Student: The target is a BACON domain-containing protein from Mangrovibacterium diazotrophicum. How does the starting minibinder sit on it?

Target: MKKLVIFLGCVFALVACSNEEQVDGLWDDIIKLSTKEVSLAATGGSATITTEGESWWVYGASLDDDIYYYDAVELDLSSAPYTLDEDQFSIERSDLTTIVVSMDANTTGAERTLIVYLEAGDYFDSIKVTQAAN

Starting design: SELEKEIFKFVQSIENPSQFALMAIKLLQYARRGKSAKKEFEKYYKRMEKIAEEEPDNEENKALFELVKEYYEEMMEKFKEEEENQ

Computed backbone of the complex, before any changes:
């Protein structure tokens, strides 16, 4: 009788555990970006994004096919202020809860996508910046 | 490498990338540190493998992990060759 009750409960729990949405809810958002998507005009400009968390850093970026790695071992990326300055864009951490993403004018003739990758311990997030075609 | 670019393109194609997808980008950063970070790279890959096994019905993670596994095997072979040439 004790074995039958345990077996029945396990079967029900297994069915409930097959719900894919429950697994995604295991990581707590400790960054809390104000937005994850922004748009910039072809002429360039800046977007300001804020966080509720203070203990995060940028670990990478991609501008279309161009890949950028930012490694906390080589850089103090958990502090502020600083600017990661690249040829076509920059990523500024103006304080512990503010990130400013800037892009130069788009001369490619096509829409560009800049993605900024963020981490805080074992939690990850990203910001997608879409720049209009010129 | 070709596999590094394929992993980035896969993740870039996702409208709302999962934690697993963003972890794949972090794995690439570990590999870029080189042979001195081999143990950390292995530990991180094993963490991703466990997550993929725990979510067998997640088709997106499964497809991405196939690329990640190929990349891991390629990088582990490179690290082994560097050790043998010392």
């Amino acid at each position: 009788m004790k074995k039958l009750v345990i077996f029945l409960g396990c079967v029900f729990a297994l069915v409930a555990c097959s719900n894919e949405e429950q697994v995604d809810g295991l990581w707590d958002d400790i960054i809390k970006l104000s937005t994850k998507e922004v748009s910039l005009a072809a002429t360039g400009g800046s977007a300001t994004i804020t966080t509720e968390g203070e203990s995060w850093w940028v670990y990478g970026a991609s501008l279309d096919d161009d890949i950028y790695y930012y490694d906390a071992v080589e850089l103090d990326l958990s502090s502020a202020p600083y600017t990661l300055d690249e040829d076509q864009f920059s990523i500024e951490r103006s304080d512990l809860t503010t990130i400013v993403v800037s892009m130069d004018a788009n001369t490619t003739g096509a829409e560009r996508t800049l993605i900024v990758y963020l981490e805080a311990g074992d939690y990850f997030d990203s910001i997608k910046v879409t720049q209009a075609a010129n | 490498s070709e596999l590094e670019k394929e992993i980035f393109k896969f993740v870039q194609s996702i409208e709302n990338p999962s934690q697993f997808a963003l972890m794949a980008i972090k794995l690439l950063q570990y590999a870029r540190r080189g042979k001195s970070a081999k143990k950390e790279f292995e530990k991180y890959y094993k963490r991703m493998e466990k997550i993929a096994e725990e979510e067998p019905d997640n088709e997106e993670n499964k497809a991405l992990f196939e690329l990640v596994k190929e990349y891991y095997e390629e990088m582990m072979e490179k690290f082994k060759e560097e050790e043998e040439n010392q």

Tutor: Every structure and outcome here comes from a prediction model, with no binding measured. The binder lays its first two helices across the target's strands. Helix 1 meets target Ser62, Ile67 and Tyr69. Helix 2 covers target Tyr59, Tyr117 and Phe124 and forms salt bridges to Glu119 and Asp71.

Student: Binder Lys5, in helix 1, grazes target Ile67. What does lysine 5 to arginine do?

Tutor: The variant ranks about level with the start, which remains the incumbent, our best design so far. Arg5 hydrogen-bonds to the target's Asp65 backbone and the pose shifts, without net gain.

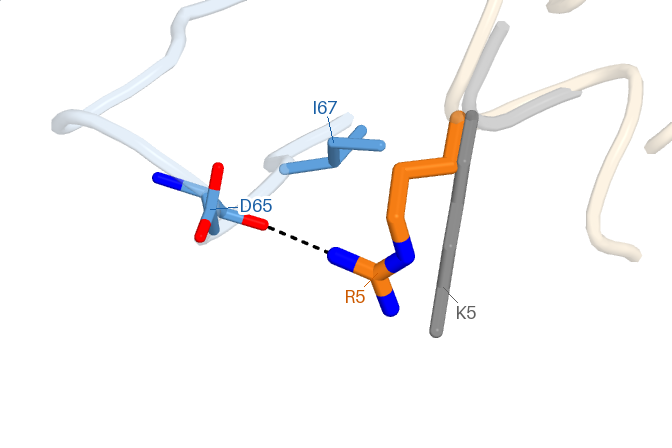
Lysine 5 to arginine beside target Asp65 and Ile67, with the old side chain gray, the new one orange and target residues blue. The close-ups each come from a single predicted structure, whose polar contacts are dashed; a bond that most other predictions lack is treated as absent in the text.

Student: And leucine 28 to arginine? That helix 2 leucine rests on target Tyr69.

Tutor: It is predicted to bind far worse. Arg28 hardly reaches the ring, the pose moves, and binder Glu4 loses Tyr69 too. A charged group probably suits this spot less well than a compact hydrocarbon.

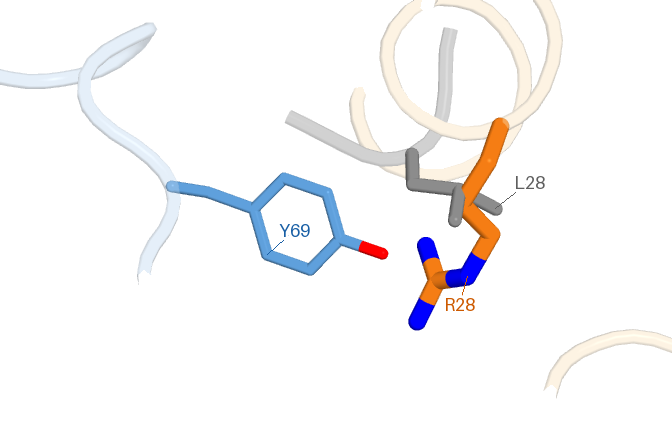
Leucine 28 to arginine near target Tyr69.

Student: Consider glutamate 15 to leucine, arginine 32 to lysine and tyrosine 44 to phenylalanine. Binder Glu15, in a loop, lies near the like charge of target Glu37. Arg32 leans on target Tyr69, and Tyr44, in helix 3, brushes target Phe124.

Tutor: That combination is far inferior by the score. The model cannot place it reliably, so contacts cannot tell us which swap is responsible.

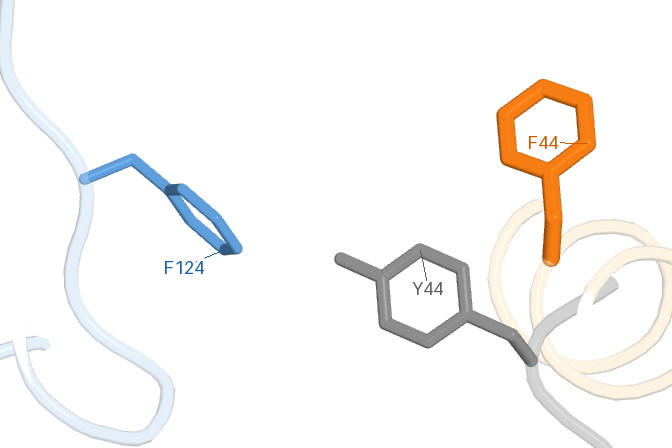
Tyrosine 44 to phenylalanine near target Phe124, with the variant laid onto the earlier design's pose.

Student: What about glutamine 12 to tyrosine, glutamine 19 to valine and arginine 32 to tyrosine? Binder Gln12 hydrogen-bonds to target Ser62 and the Asp64 backbone, Gln19 to the target's Phe124 backbone, and Arg32 has its Tyr69 contact.

Tutor: By the model, it is much less likely to bind, again with no dependable placement. Removing the glutamines' amides could matter, but the swaps cannot be separated.

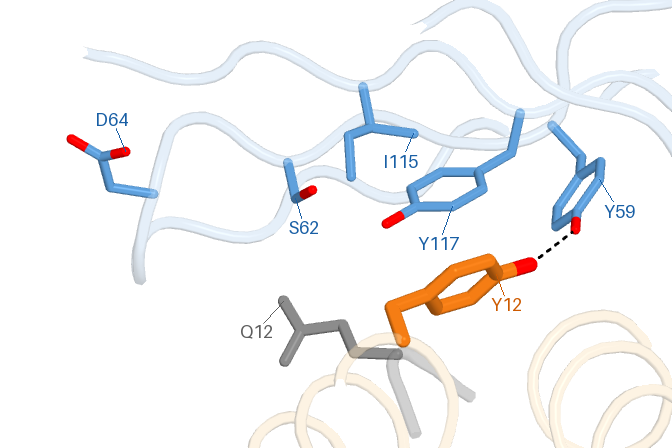
Glutamine 12 to tyrosine near target Ser62, Asp64 and Ile115.

Student: Binder Ile25 sits against target Tyr59 and Tyr117. How does isoleucine 25 to methionine fare?

Tutor: It ranks worse. Met25 touches the same rings, but the pose shifts and binder Phe8 leaves target Tyr69 and Tyr117. The branched, stiffer isoleucine may seat the helices better.

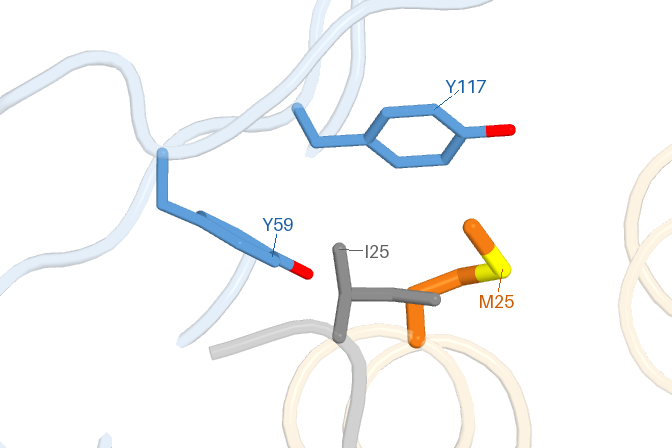
Isoleucine 25 to methionine beside target Tyr59 and Tyr117.

Student: And lysine 9 to arginine, where the helix 1 lysine only skims target Asp65?

Tutor: This variant is predicted to bind better and becomes the incumbent. Arg9 forms a salt bridge with Asp65, probably because its longer, broader guanidinium tip reaches the carboxylate more readily.

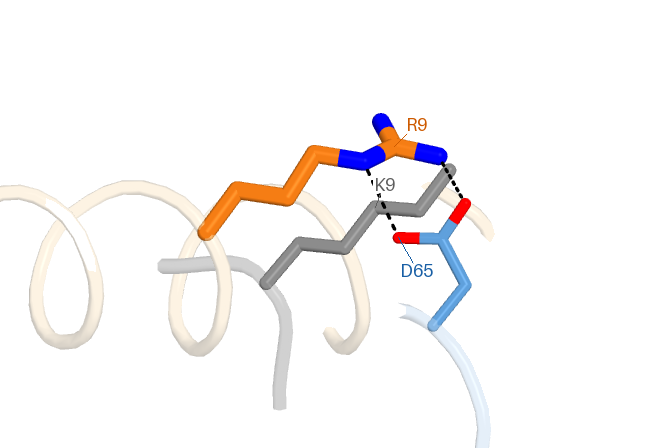
Lysine 9 to arginine near target Asp65.

Student: Binder Lys26 lies along target Tyr59 and Phe124 and pairs with Glu119. What happens with lysine 26 to asparagine?

Tutor: It ranks far worse. Asn26 still touches the rings, but the salt bridge goes, as do binder Gln29's hydrogen bonds to the target backbone. The site seems to need both length and positive charge.

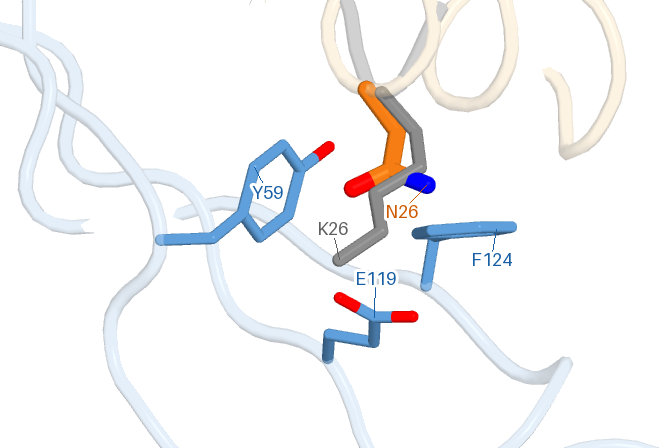
Lysine 26 to asparagine near target Tyr59, Glu119 and Phe124, with the old binder laid onto the new pose.

Student: Take arginine 9 to lysine, glutamine 19 to leucine and glutamate 55 to arginine. Binder Arg9 holds target Asp65, Gln19 contacts target Tyr123 and bonds to the Phe124 backbone, and Glu55, in a loop, has no lasting partner.

Tutor: By the score, this is far inferior. Leu19 adds contact with target Trp27 and Arg55 with target Val23, but the salt bridge and backbone hydrogen bond vanish. Reversing the helpful swap at 9 probably explains part of the drop.

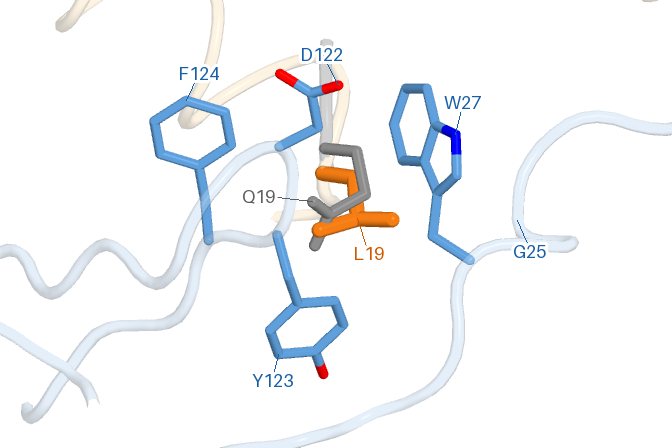
Glutamine 19 to leucine near target Trp27, Tyr123 and Phe124.

Student: What of glutamine 29 to phenylalanine? This helix 2 glutamine hydrogen-bonds to the backbone of target Tyr59 and Tyr70 and touches Tyr69 and Asp71.

Tutor: The model makes it less likely to bind. Phe29 lies against target Tyr59, Gly60, Tyr69 and Asp71 but cannot make those hydrogen bonds. Their loss may contribute, as may the ring's bulk.

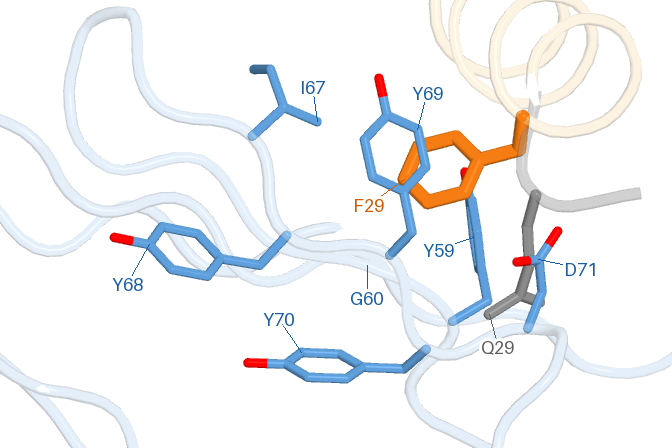
Glutamine 29 to phenylalanine among target Tyr59, Gly60, Tyr69, Tyr70 and Asp71.

Student: Now phenylalanine 8 to valine, leucine 22 to tyrosine and arginine 33 to lysine. Binder Phe8 covers target Ser62, Ile67, Tyr69 and Tyr117. Leu22 meets target Tyr117, Phe124 and Asp125, and Arg33 pairs with target Asp71.

Tutor: The score hardly moves, so the incumbent stays. In a shifted pose, Val8 touches target Asp65 and Ile67, binder Lys5 gains salt bridges to Asp65 and Asp66, and Tyr22 hydrogen-bonds to target Ser126. Lys33 lacks the Asp71 salt bridge, so gains and losses may cancel.

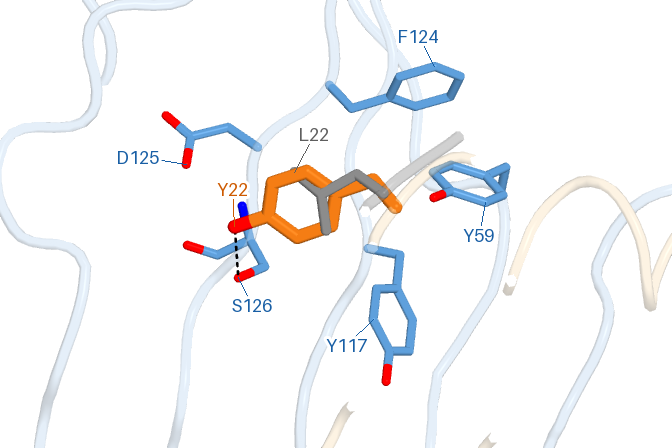
Leucine 22 to tyrosine near target Tyr117, Phe124, Asp125 and Ser126.

Student: And leucine 22 to methionine alone, against that same Tyr117, Phe124 and Asp125 patch?

Tutor: It is inferior by the score. Met22 keeps leucine's partners, including a main-chain hydrogen bond to target Tyr59, and binder Val11 gains target Tyr117. The contacts don't explain the decline.

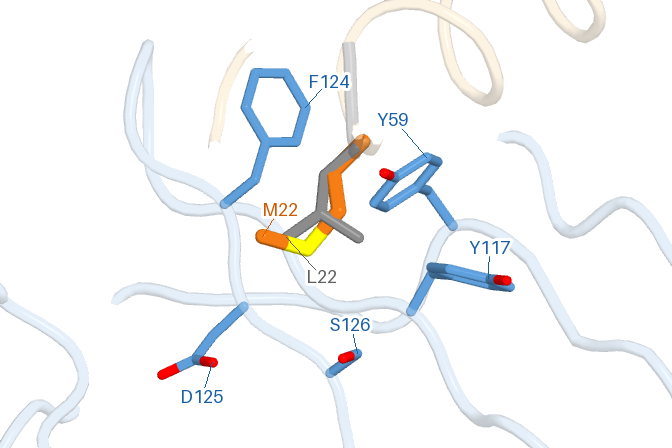
Leucine 22 to methionine near target Tyr59, Tyr117, Phe124 and Asp125.

Student: What about leucine 28 to tryptophan, arginine 32 to phenylalanine and arginine 33 to tryptophan? The first two binder residues rest on target Tyr69, and the third pairs with Asp71.

Tutor: Predicted binding is far worse. All the new rings touch Tyr69, and Trp33 hydrogen-bonds to it, but the Asp71 salt bridge is gone and binder Glu4 loses target Ile67 and Tyr69. Together, the rings may crowd out helix 1.

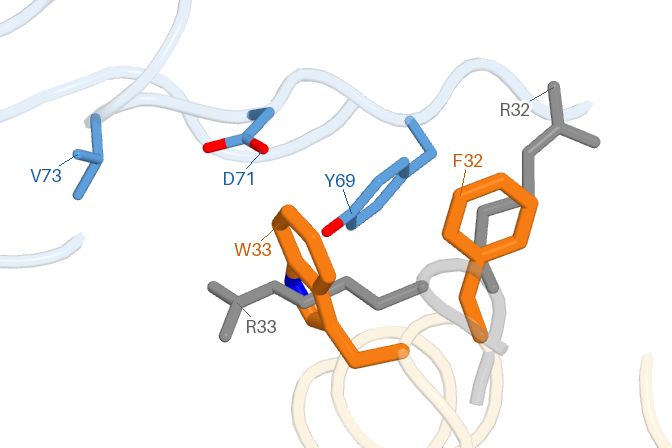
Arginine 33 to tryptophan and arginine 32 to phenylalanine near target Tyr69, Asp71 and Val73.

Student: Consider glutamine 19 to phenylalanine, glutamine 29 to tryptophan and glutamate 54 to threonine. Both binder glutamines bond to the target backbone, while Glu54, in helix 3, has no regular contact.

Tutor: This ranks worse. Phe19 reaches target Trp27 but loses the Phe124 hydrogen bond, and Thr54 stays clear. Trp29 keeps the backbone bonds to target Tyr59 and Tyr70, so preserving them is not enough here, though no single swap can be blamed.

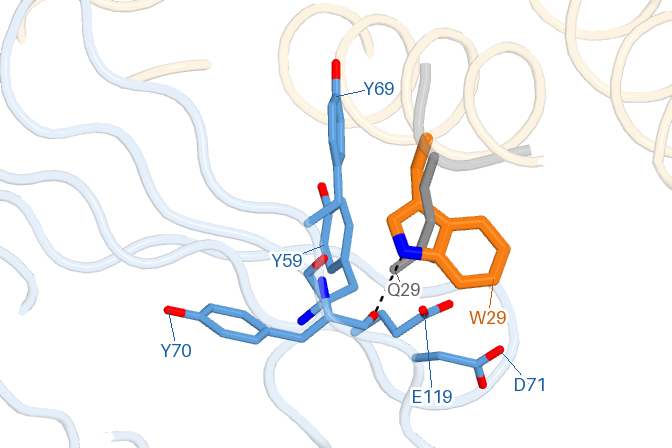
Glutamine 29 to tryptophan among target Tyr59, Tyr69, Tyr70 and Asp71.

Student: Binder Glu66, in helix 4, has no settled target contact. Does glutamate 66 to alanine matter?

Tutor: The rank is essentially unchanged, and the swap is not kept. Ala66 is also away from the interface, which likely explains the indifference.

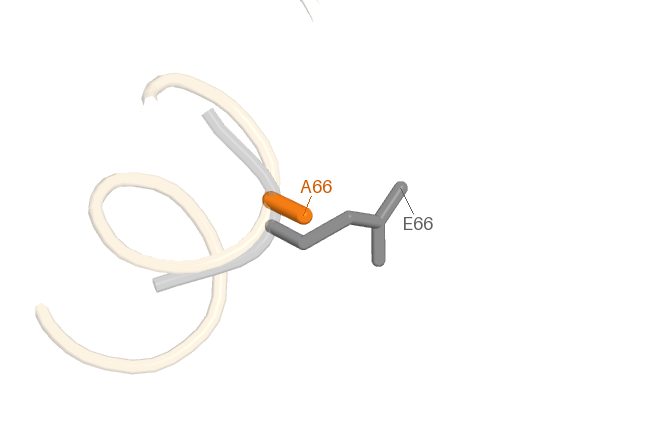
Glutamate 66 to alanine, with no target residue close enough to be drawn.

Student: Take phenylalanine 8 to valine, isoleucine 14 to leucine and leucine 22 to methionine. Binder Phe8 spans target Ser62, Ile67, Tyr69 and Tyr117, and Leu22 lies on Tyr117, Phe124 and Asp125. Ile14, in the loop, bonds through its backbone to target Lys128.

Tutor: The variant is superior by the score, and all three swaps join Arg9 in the new incumbent. Val8 meets target Asp65 and Ile67, Leu14 keeps the Lys128 bond, and Met22 extends to Ser126. Binder Lys5 again pairs with target Asp65 and Asp66. Both Val8 variants show those bridges, so the smaller residue may let helix 1 settle closer. Still, Met22 alone ranks worse, and the credit belongs to the combination.

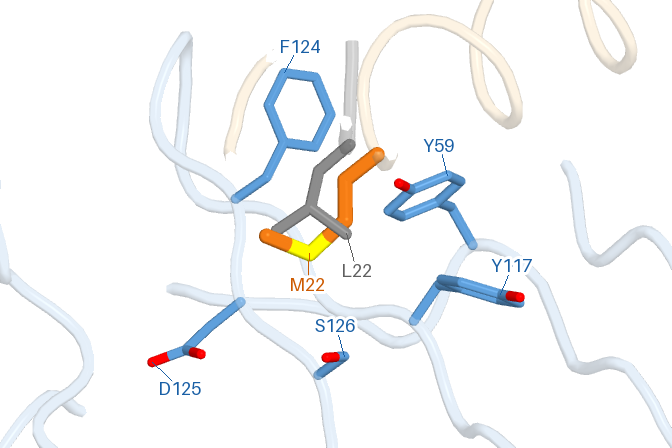
Leucine 22 to methionine near target Tyr117, Phe124, Asp125 and Ser126.

Student: What about lysine 5 to isoleucine, arginine 9 to leucine and lysine 26 to glycine? These binder residues pair with target Asp65 and Asp66, Asp65, and Glu119, respectively.

Tutor: It is much less likely to bind, by the model. The pose shifts, Ile5 and Gly26 scarcely meet the target, and Leu9 has no steady partner. Losing those salt bridges is the likely cause, and glycine may also loosen helix 2.

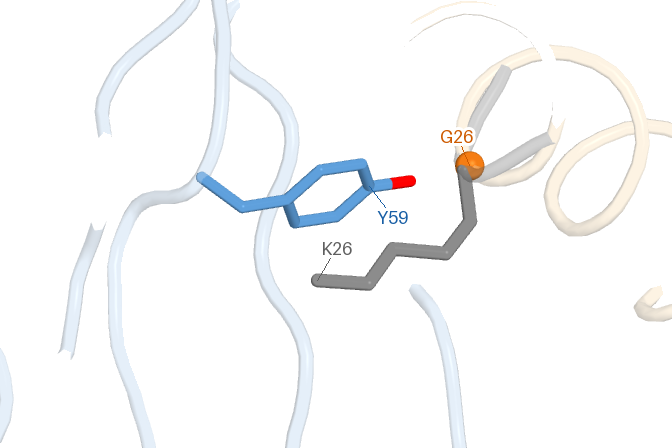
Lysine 26 to glycine near target Tyr59, with the old binder laid onto the new pose.

Student: And arginine 32 to lysine by itself, where the arginine leans on target Tyr69?

Tutor: It ranks about even with the incumbent, which stays. Lys32 rests on the same ring, suggesting that either long side chain serves.

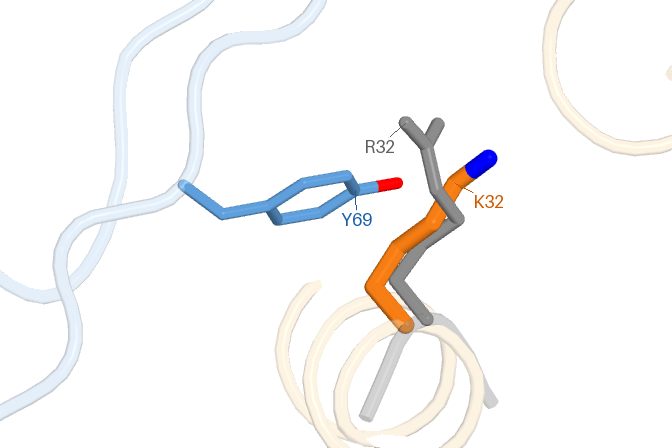
Arginine 32 to lysine beside target Tyr69.

Student: Binder Glu15 now bonds through its backbone to target Lys128. How does glutamate 15 to proline do?

Tutor: Predicted binding is much the same, so it is not carried forward. Pro15 keeps that bond, which presumably uses the carbonyl and needs no particular side chain.

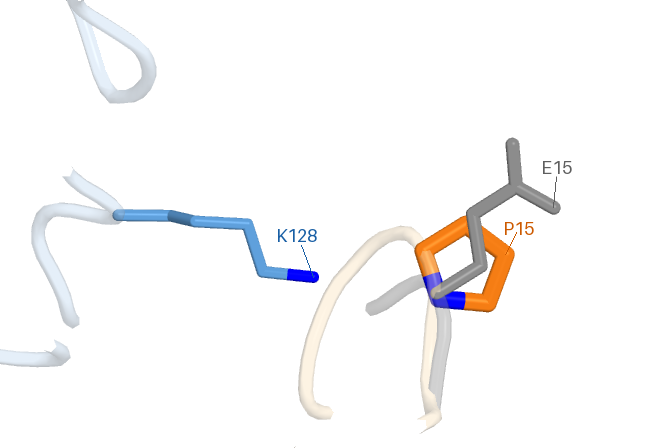
Glutamate 15 to proline near target Lys128.

Student: What of glutamine 12 to phenylalanine? Binder Gln12 now hydrogen-bonds to target Ser62 and the backbones of Ser62, Asp64 and Thr113, and touches Ile115.

Tutor: It ranks far worse. Phe12 merely rests on Asp64, with all those hydrogen bonds gone. An amide can both donate and accept, and a bulky ring seems a poor replacement, consistent with the Tyr12 variant.

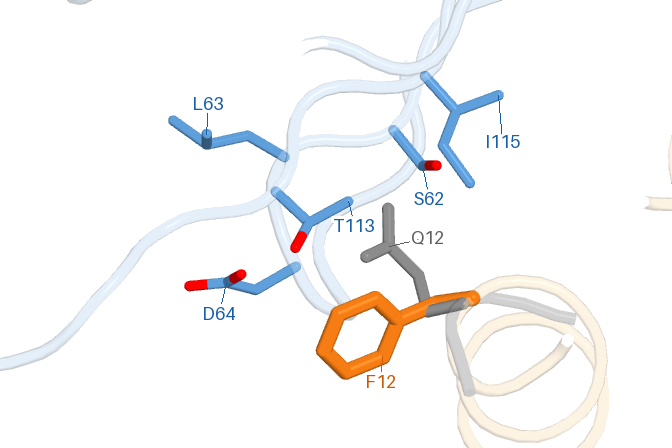
Glutamine 12 to phenylalanine near target Ser62, Asp64, Thr113 and Ile115.

Student: Which design is best overall?

Tutor: The one carrying lysine 9 to arginine, phenylalanine 8 to valine, isoleucine 14 to leucine and leucine 22 to methionine. It ranks far better than the start, with a confidently predicted interface.

Final design: SELEKEIVRFVQSLENPSQFAMMAIKLLQYARRGKSAKKEFEKYYKRMEKIAEEEPDNEENKALFELVKEYYEEMMEKFKEEEENQ

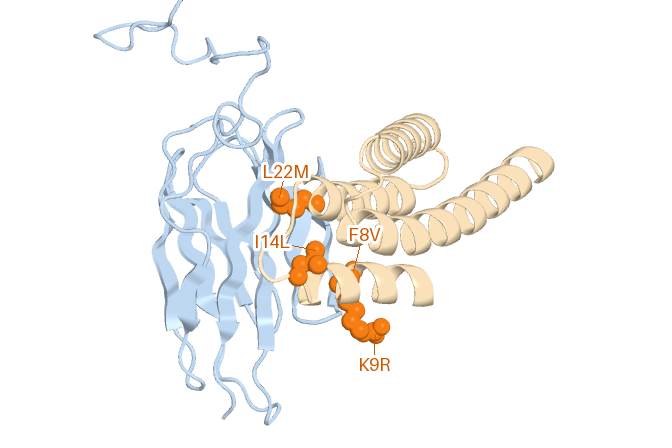
The whole final complex, with the target pale blue, the binder pale orange and side chains that differ from the start as orange spheres.

Student: So what does this target want from a binder?

Tutor: The predictions favor positive side chains facing its acids: binder Lys5 and Arg9 at target Asp65 and Asp66, Lys26 at Glu119, and, less certainly, Arg33 at Asp71. They favor glutamines at binder positions 12 and 29, and probably 19, to hydrogen-bond with the target backbone. The target's tyrosines suit moderate hydrophobic residues, binder Ile25 and Leu28, while Val8, Leu14 and Met22 are favored as a set. Binder positions 15, 32 and 66 tolerate some change. The predictions argue against trading hydrogen bonds or salt bridges for extra hydrophobic contact, putting arginine at 28, and crowding target Tyr69 with large rings.